A surface built almost entirely of helices poses a mixed chemical problem at this site on the manganese transport regulator from Bacillota. Leucine, isoleucine, valine and small residues lie among histidines, threonines and several lysines, so a binder has to cover nonpolar surface while accommodating polar and charged groups.

The target sequence was: MSGLTQSMENYLRCIHELSYANKGVRLTDLAEKMMVKKASANNAVMKLSRLGYCVQVKYGQIFLTDSGIEAVKAATGKHLIILKFLKDVLFVDEMTAEIETAKIEHHLSTSTVYAMHQLHSKLKNKPN

The starting design, a 63-residue helical minibinder, was: SERIKEIIAEIKEEYPDYERPYEVAWFYVHNGKYFGFTDEEVAELKAAAAELERLIAEEEAAQ

Co-folded model of the target and the binder:
Amino acid sequence: MSGLTQSMENYLRCIHELSYANKGVRLTDLAEKMMVKKASANNAVMKLSRLGYCVQVKYGQIFLTDSGIEAVKAATGKHLIILKFLKDVLFVDEMTAEIETAKIEHHLSTSTVYAMHQLHSKLKNKPN
Amino acid sequence: SERIKEIIAEIKEEYPDYERPYEVAWFYVHNGKYFGFTDEEVAELKAAAAELERLIAEEEAAQ
């Protein structure tokens, strides 16, 4: 489907959050932030690297590739689509919508998010 | 392409300021194969997303 599991998306997002101005991310910091063992974080980074989303250089420093950055931005777009659907279509209050979007976004398929976007567009404005 | 122009217009309408419209466009870029977009259409979306990012960054720097 999307090519990435929800777990792999979480790792990419975490790597992006720990990145500052081209500063590499240390494997130990990633493992700590994800609350996993270093071996688990290492396995995730290896998988992401094979997919072309990151590179690991000396002493465990991890950098996102251009594709990795694009994947993180796309995940942010997914978040916004779900949030707007809850608020504008289902009339969920802002605080609840933000919390529930964060909880469910990793479990919704690309096709479901696409359908949410299309329904939101149809109800708010007619296609023209 | 007209298909891409319509998508960008919908994003701008449904997300009426520049705060987040480029991320919704990046969702379409990243998932372009799933939606049946050609490589040219994906490139067009990518350019549009980047331009929206640039415009927002310029506006924020001016404030």

Every structure and every effect on binding described here came from a computational prediction, and none was measured.

At the start, the binder's second helix supplied most of the interface. Its Val24, Phe27, Tyr28 and Phe35 covered a stretch of the target running from Leu80 and Ile81 to Thr110, Tyr114 and His117. From the third helix, Lys46 and Glu53 formed salt bridges with target Glu70 and Lys73.

The first variant, F27T+H30Y, was predicted to be severely damaging. Binder Phe27 had lain against target Gly77, Lys78, Ile81, Thr110 and Val113, and binder His30 against Ala71 and Ala74. The variant gave no reliable bound structure. Losing the central ring was a plausible cause, but the two substitutions could not be separated.

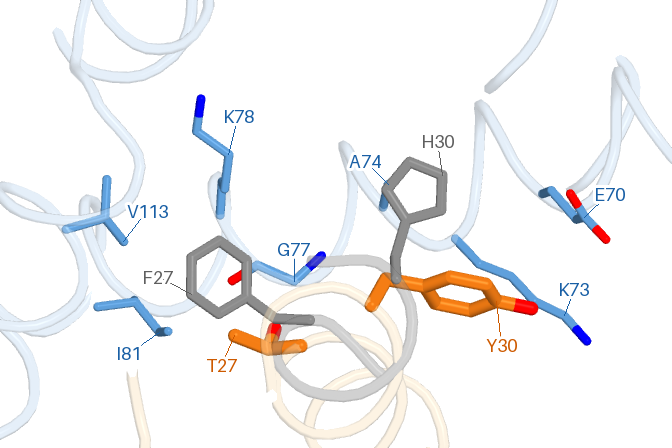
F27T+H30Y near target Ala74, Gly77 and Ile81, with old side chains in gray, new ones in orange and target residues in blue. Each close-up shows one of several predicted models, with close polar atoms joined by dashes; only those that persist from model to model count as bonds in the text.

E10F, in the first helix, was predicted to be highly advantageous. The glutamate had only grazed target Ser121, whereas the phenylalanine rested on His117, His120, Ser121 and Lys124, probably burying surface that a carboxylate suited poorly. Elsewhere, binder Glu19 gained a salt bridge to target Lys84 and Phe27 reached Tyr114, although Lys46 lost its bridge and Glu14 came near the like charge of target Asp88. This became the working design.

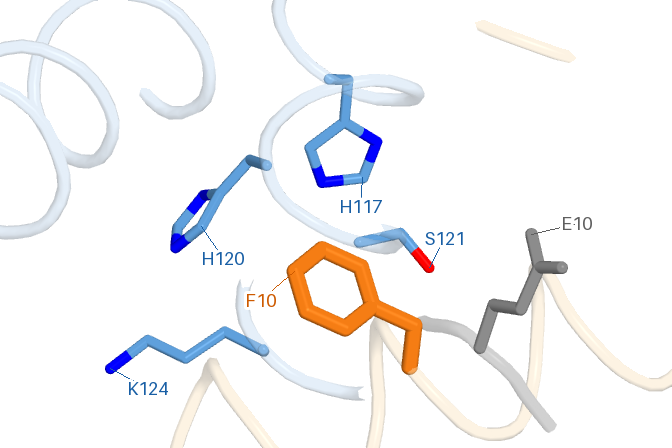
E10F beside target His117, His120, Ser121 and Lys124.

Adding R3F+F27M was strongly damaging in the prediction. Binder Arg3 had made no lasting target contact, while Phe27 sat at the center of the interface, and the variant could not be placed with confidence. A flexible methionine may have been a poor stand-in for a flat ring, though R3F could also have contributed.

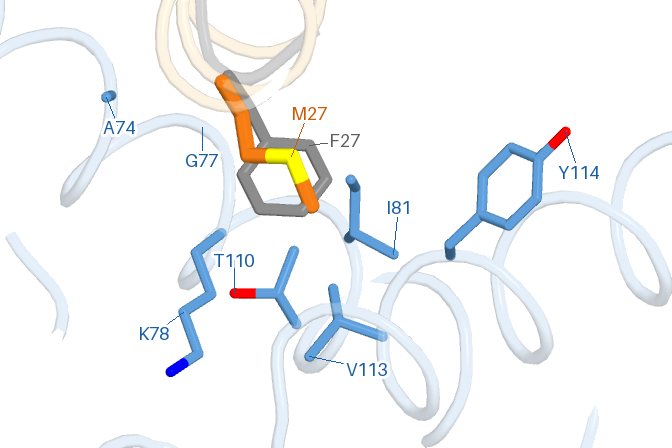
F27M among target Gly77, Lys78, Ile81 and Val113.

For F35Y, the predicted effect was heavily damaging. The binder's ring stayed against target Thr110 and Tyr114, reached Ser111, and gained hydrogen bonds to Thr110, including its backbone. Binder Tyr15, meanwhile, lost the hydrogen bond to target His117 that it made in the working design. These contacts did not readily explain so large a setback.

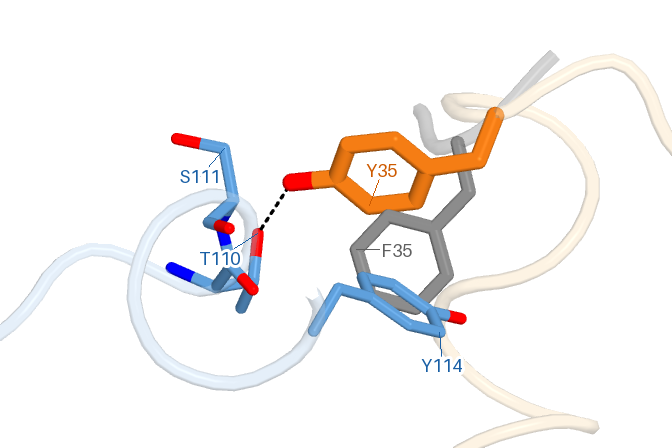
F35Y with target Thr110, Ser111 and Tyr114.

E19R+E53A was also predicted to be very damaging. Binder Glu19 and Glu53 had paired with target Lys84 and Lys73, and neither replacement kept a steady contact. Binder His30 also lost its hold on target Glu70. Removing two acids and adding a base probably suited this lysine-rich surface badly, though each substitution's share was unknown.

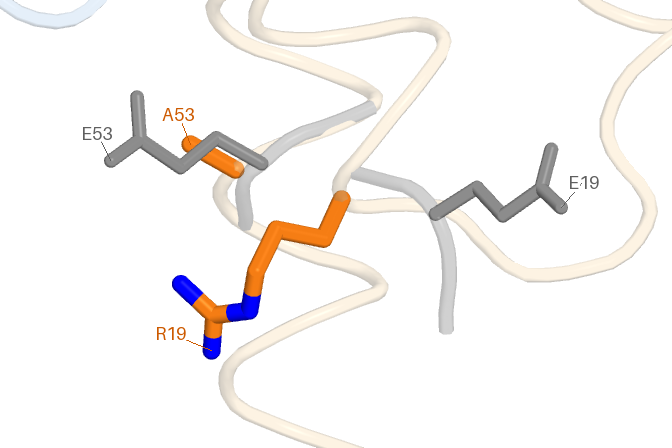
E19R+E53A, with the old binder laid onto the new pose and no target residue near enough to draw.

The model rated Y15E+V24A as severely damaging. Tyr15, in the binder's first loop, had touched target Leu80 and Lys84 and bonded to His117, while binder Val24 had covered Leu80 and Ile81. No dependable complex emerged, perhaps because both substitutions withdrew nonpolar cover from the same patch.

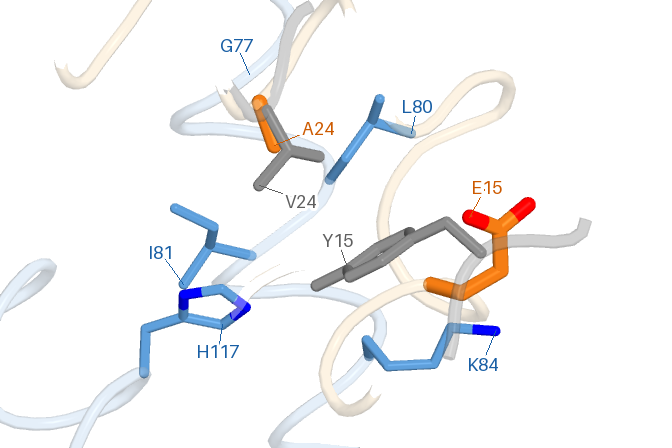
Y15E+V24A laid onto the earlier pose, near target Leu80, Ile81, Lys84 and His117.

On its own, Y28A was predicted to be deeply damaging. Binder Tyr28 had leaned on target Tyr114 and His117 and hydrogen-bonded to His117 and Gln118. With alanine, the binder had no convincing placement. Ring and hydroxyl went together, so this variant could not show which mattered more.

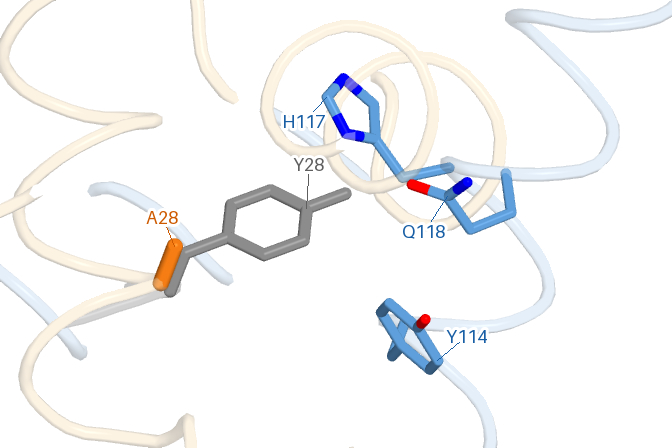
Y28A laid onto the earlier pose, facing target Tyr114, His117 and Gln118.

F35Y+F37L came out as strongly damaging to predicted binding. Binder Phe35 had covered target Thr110 and Tyr114, with the loop residue Phe37 just brushing Tyr114, and the variant's position on the target was uncertain. Since F35Y had been very costly alone, the result said little about leucine at position 37.

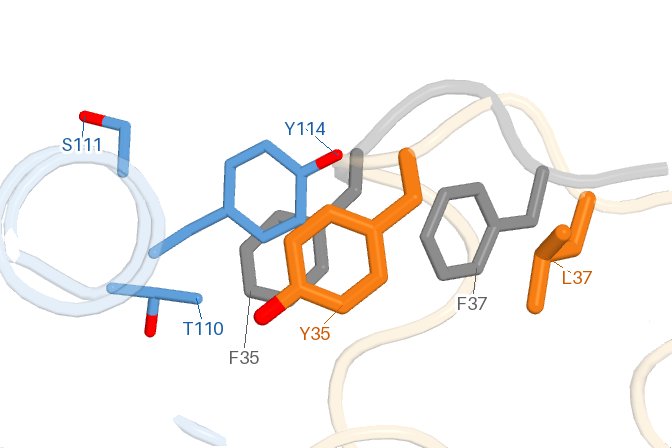
F35Y+F37L near target Thr110, Ser111 and Tyr114.

The prediction for V24Q was severely damaging as well. The binder's valine had fitted against target Leu80 and Ile81, and no trustworthy pose was found with glutamine. A longer, polar side chain would presumably have had to shed water there without finding hydrogen-bond partners.

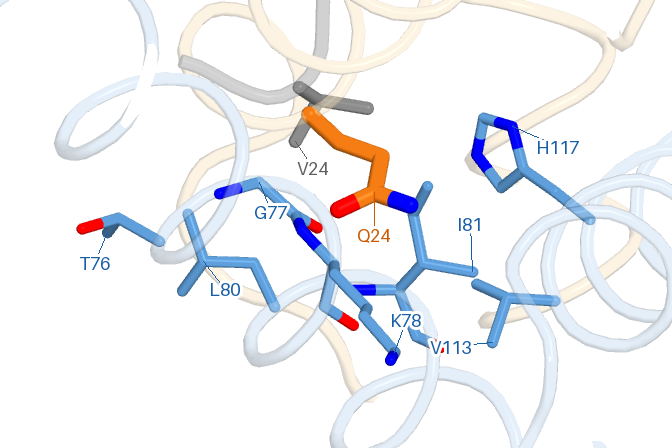
V24Q laid onto the earlier pose, beside target Gly77, Leu80 and Ile81.

Y15W was predicted to be highly damaging. Tryptophan kept the contacts with target Leu80 and Lys84 and added Ile81, but gave up the hydrogen bond to His117. Binder Phe27 also lost target Tyr114, and binder His30 its bond to Glu70. The bulkier ring may have shifted how the second helix sat.

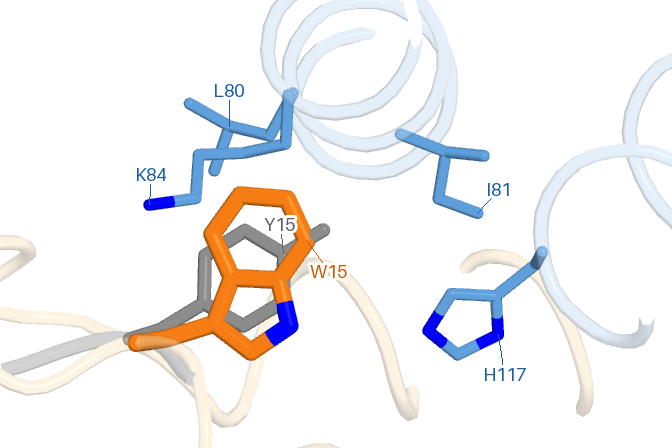
Y15W with target Leu80, Ile81, Lys84 and His117.

R20H+F27W was predicted to be damaging, though less so than the earlier setbacks. Binder position 20 remained marginal, while Trp27 kept all of the phenylalanine's partners and added target Ala74. Binder Phe10, however, slipped off target His120 and Lys124. The center seemed able to house a larger aromatic ring, possibly at the first helix's expense, but neither substitution was tested alone.

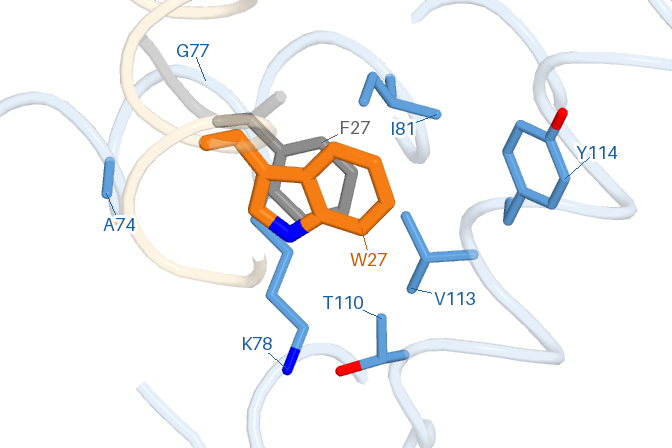
F27W among target Ala74, Gly77, Ile81 and Tyr114.

With F27M+F35T, the computed outcome was severely damaging. Both binder rings had touched target Thr110 and Tyr114, and without them no reliable complex formed in the model. The replacements probably left too little nonpolar surface along the second helix.

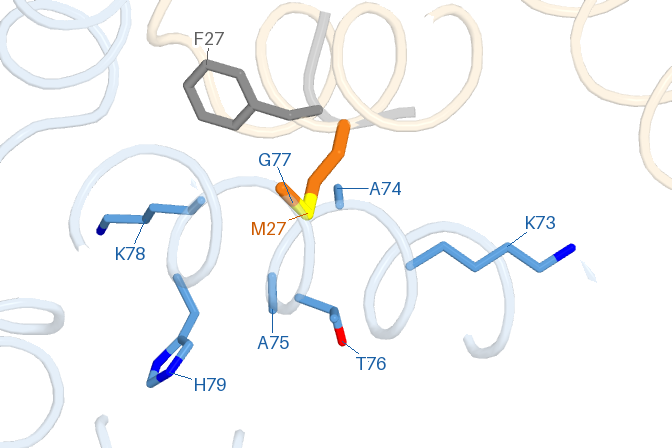
F27M laid onto the earlier pose, near target Ala74, Gly77 and Lys78.

F27T alone was predicted to be very damaging. Threonine made backbone-directed hydrogen bonds at target Ala74 and Lys78 and still touched Gly77 and Ile81, but no longer reached Thr110, Val113 or Tyr114. This suggested that the ring's value lay in spanning two target helices over the space left by glycine, something the new polar bonds did not replace.

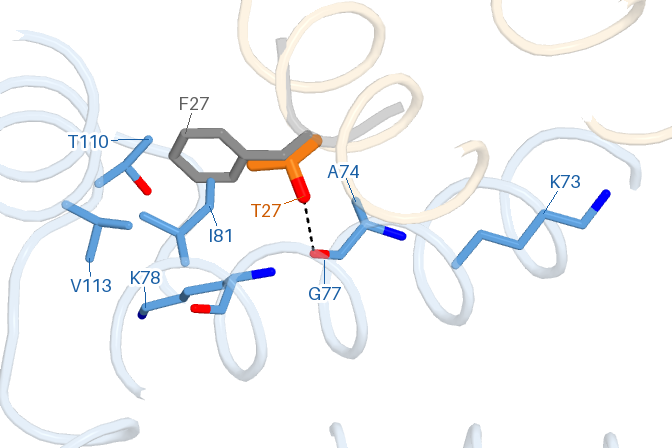
F27T with target Ala74, Gly77, Lys78 and Ile81.

Y28E+E53D proved strongly damaging in the model. It put a carboxylate where the binder's ring had met target Tyr114 and His117, and shortened the acid that had paired with target Lys73. Either could have hurt, and there was no credible bound structure to tell them apart.

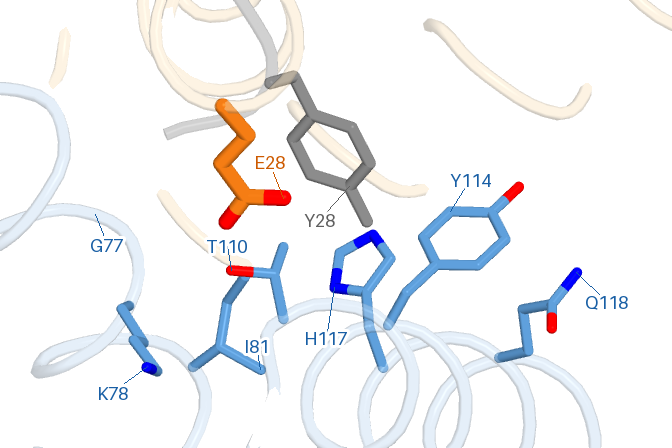
Y28E near target Ile81, Tyr114, His117 and Gln118.

E14F+F37L was predicted to be heavily damaging. Binder Phe14 removed the like-charge approach to target Asp88 and lay on Leu80 and Lys84, but the backbone hydrogen bond to Lys84 disappeared, and Leu37 made no steady contact. Binder Tyr15 lost target Leu80, and Phe10 lost Ser121 and Lys124, so the new ring may have displaced useful neighbors.

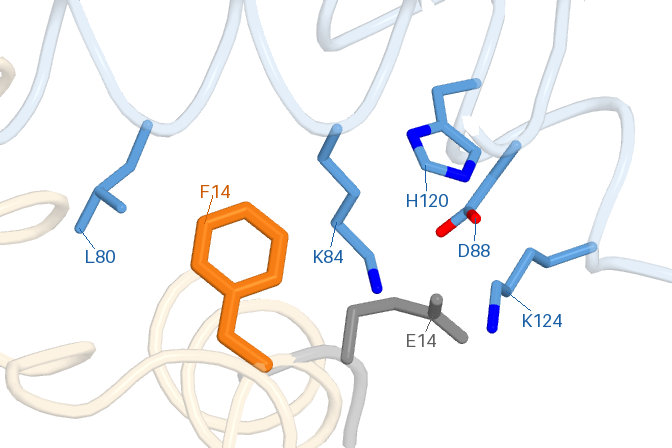
E14F beside target Leu80, Lys84 and Asp88.

P21Q+Y28F was predicted to be advantageous. Binder Phe28 gave up the tyrosine's hydrogen bonds, kept target Tyr114 and His117, and gained Ile81. Position 21 had no steady target contact before or after, but replacing proline may have relaxed the start of the second helix, where Glu19 switched from target Lys84 to Lys73, Tyr22 met Lys73 and Arg20 settled on Leu80. Binder Tyr15 lost its bond to His117 and Phe27 its contact with Tyr114, so neither appeared essential. Credit could not be divided, and both substitutions entered the working design.

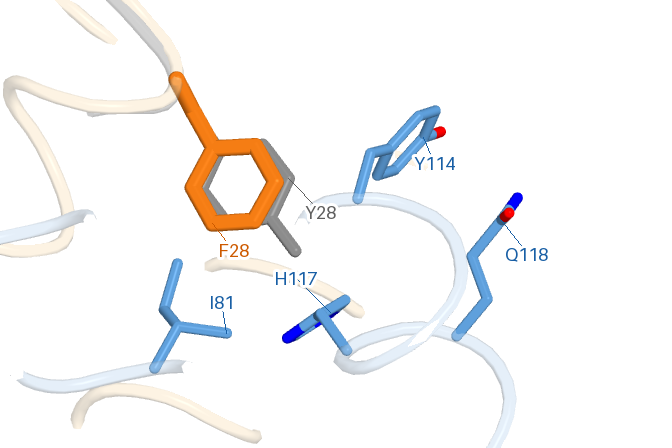
Y28F with target Ile81, Tyr114, His117 and Gln118.

H30F was predicted to be tolerated, with essentially no change. Phenylalanine kept target Ala71 and Ala74, and exchanged the histidine's contact and backbone hydrogen bond with target Met1 for contact with Tyr53. The trade appeared even, and the working design retained His30.

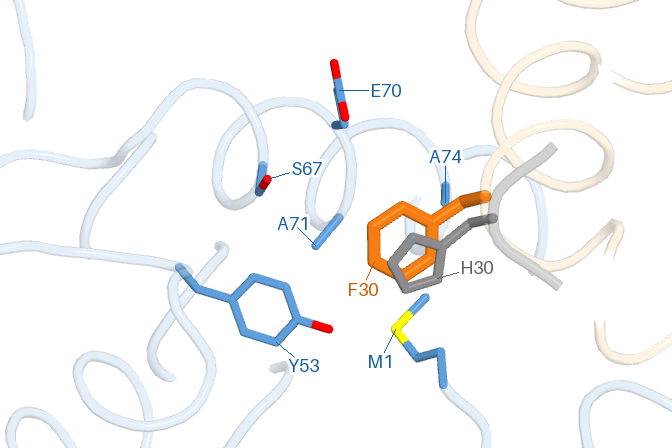
H30F near target Met1, Tyr53, Ala71 and Ala74.

The best design overall carried E10F+P21Q+Y28F. It had a confidently modelled interface and was predicted to be far better than the start.

Its sequence was: SERIKEIIAFIKEEYPDYERQYEVAWFFVHNGKYFGFTDEEVAELKAAAAELERLIAEEEAAQ

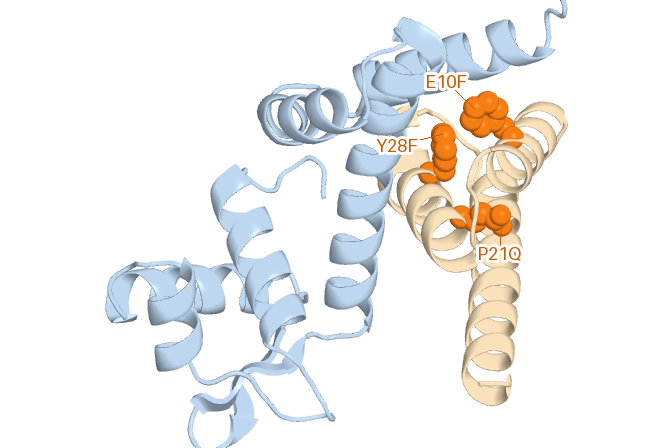
The whole final complex, with the target in pale blue, the binder in pale orange and the side chains of E10F+P21Q+Y28F as orange spheres.

Taken together, the predictions favored a nonpolar, largely aromatic face on the binder's second helix: compact Val24 on target Leu80 and Ile81, Phe27 reaching from Gly77 to Val113, Phe28 on Ile81, Tyr114 and His117, and Phe35 on Thr110 and Tyr114. The clearest gain came from extending that face with Phe10 against target His117, His120, Ser121 and Lys124. Binder position 28 appeared to need its ring but not a hydroxyl, position 15 favored tyrosine over tryptophan, and position 30 accepted histidine or phenylalanine. Acids facing the target's lysines seemed worth keeping, although that evidence came only from paired substitutions. The predictions argued against small or polar residues at binder positions 24, 27 and 28, a hydroxyl on the ring at 35, and extra bulk around Tyr15, even where a substitution added local contacts.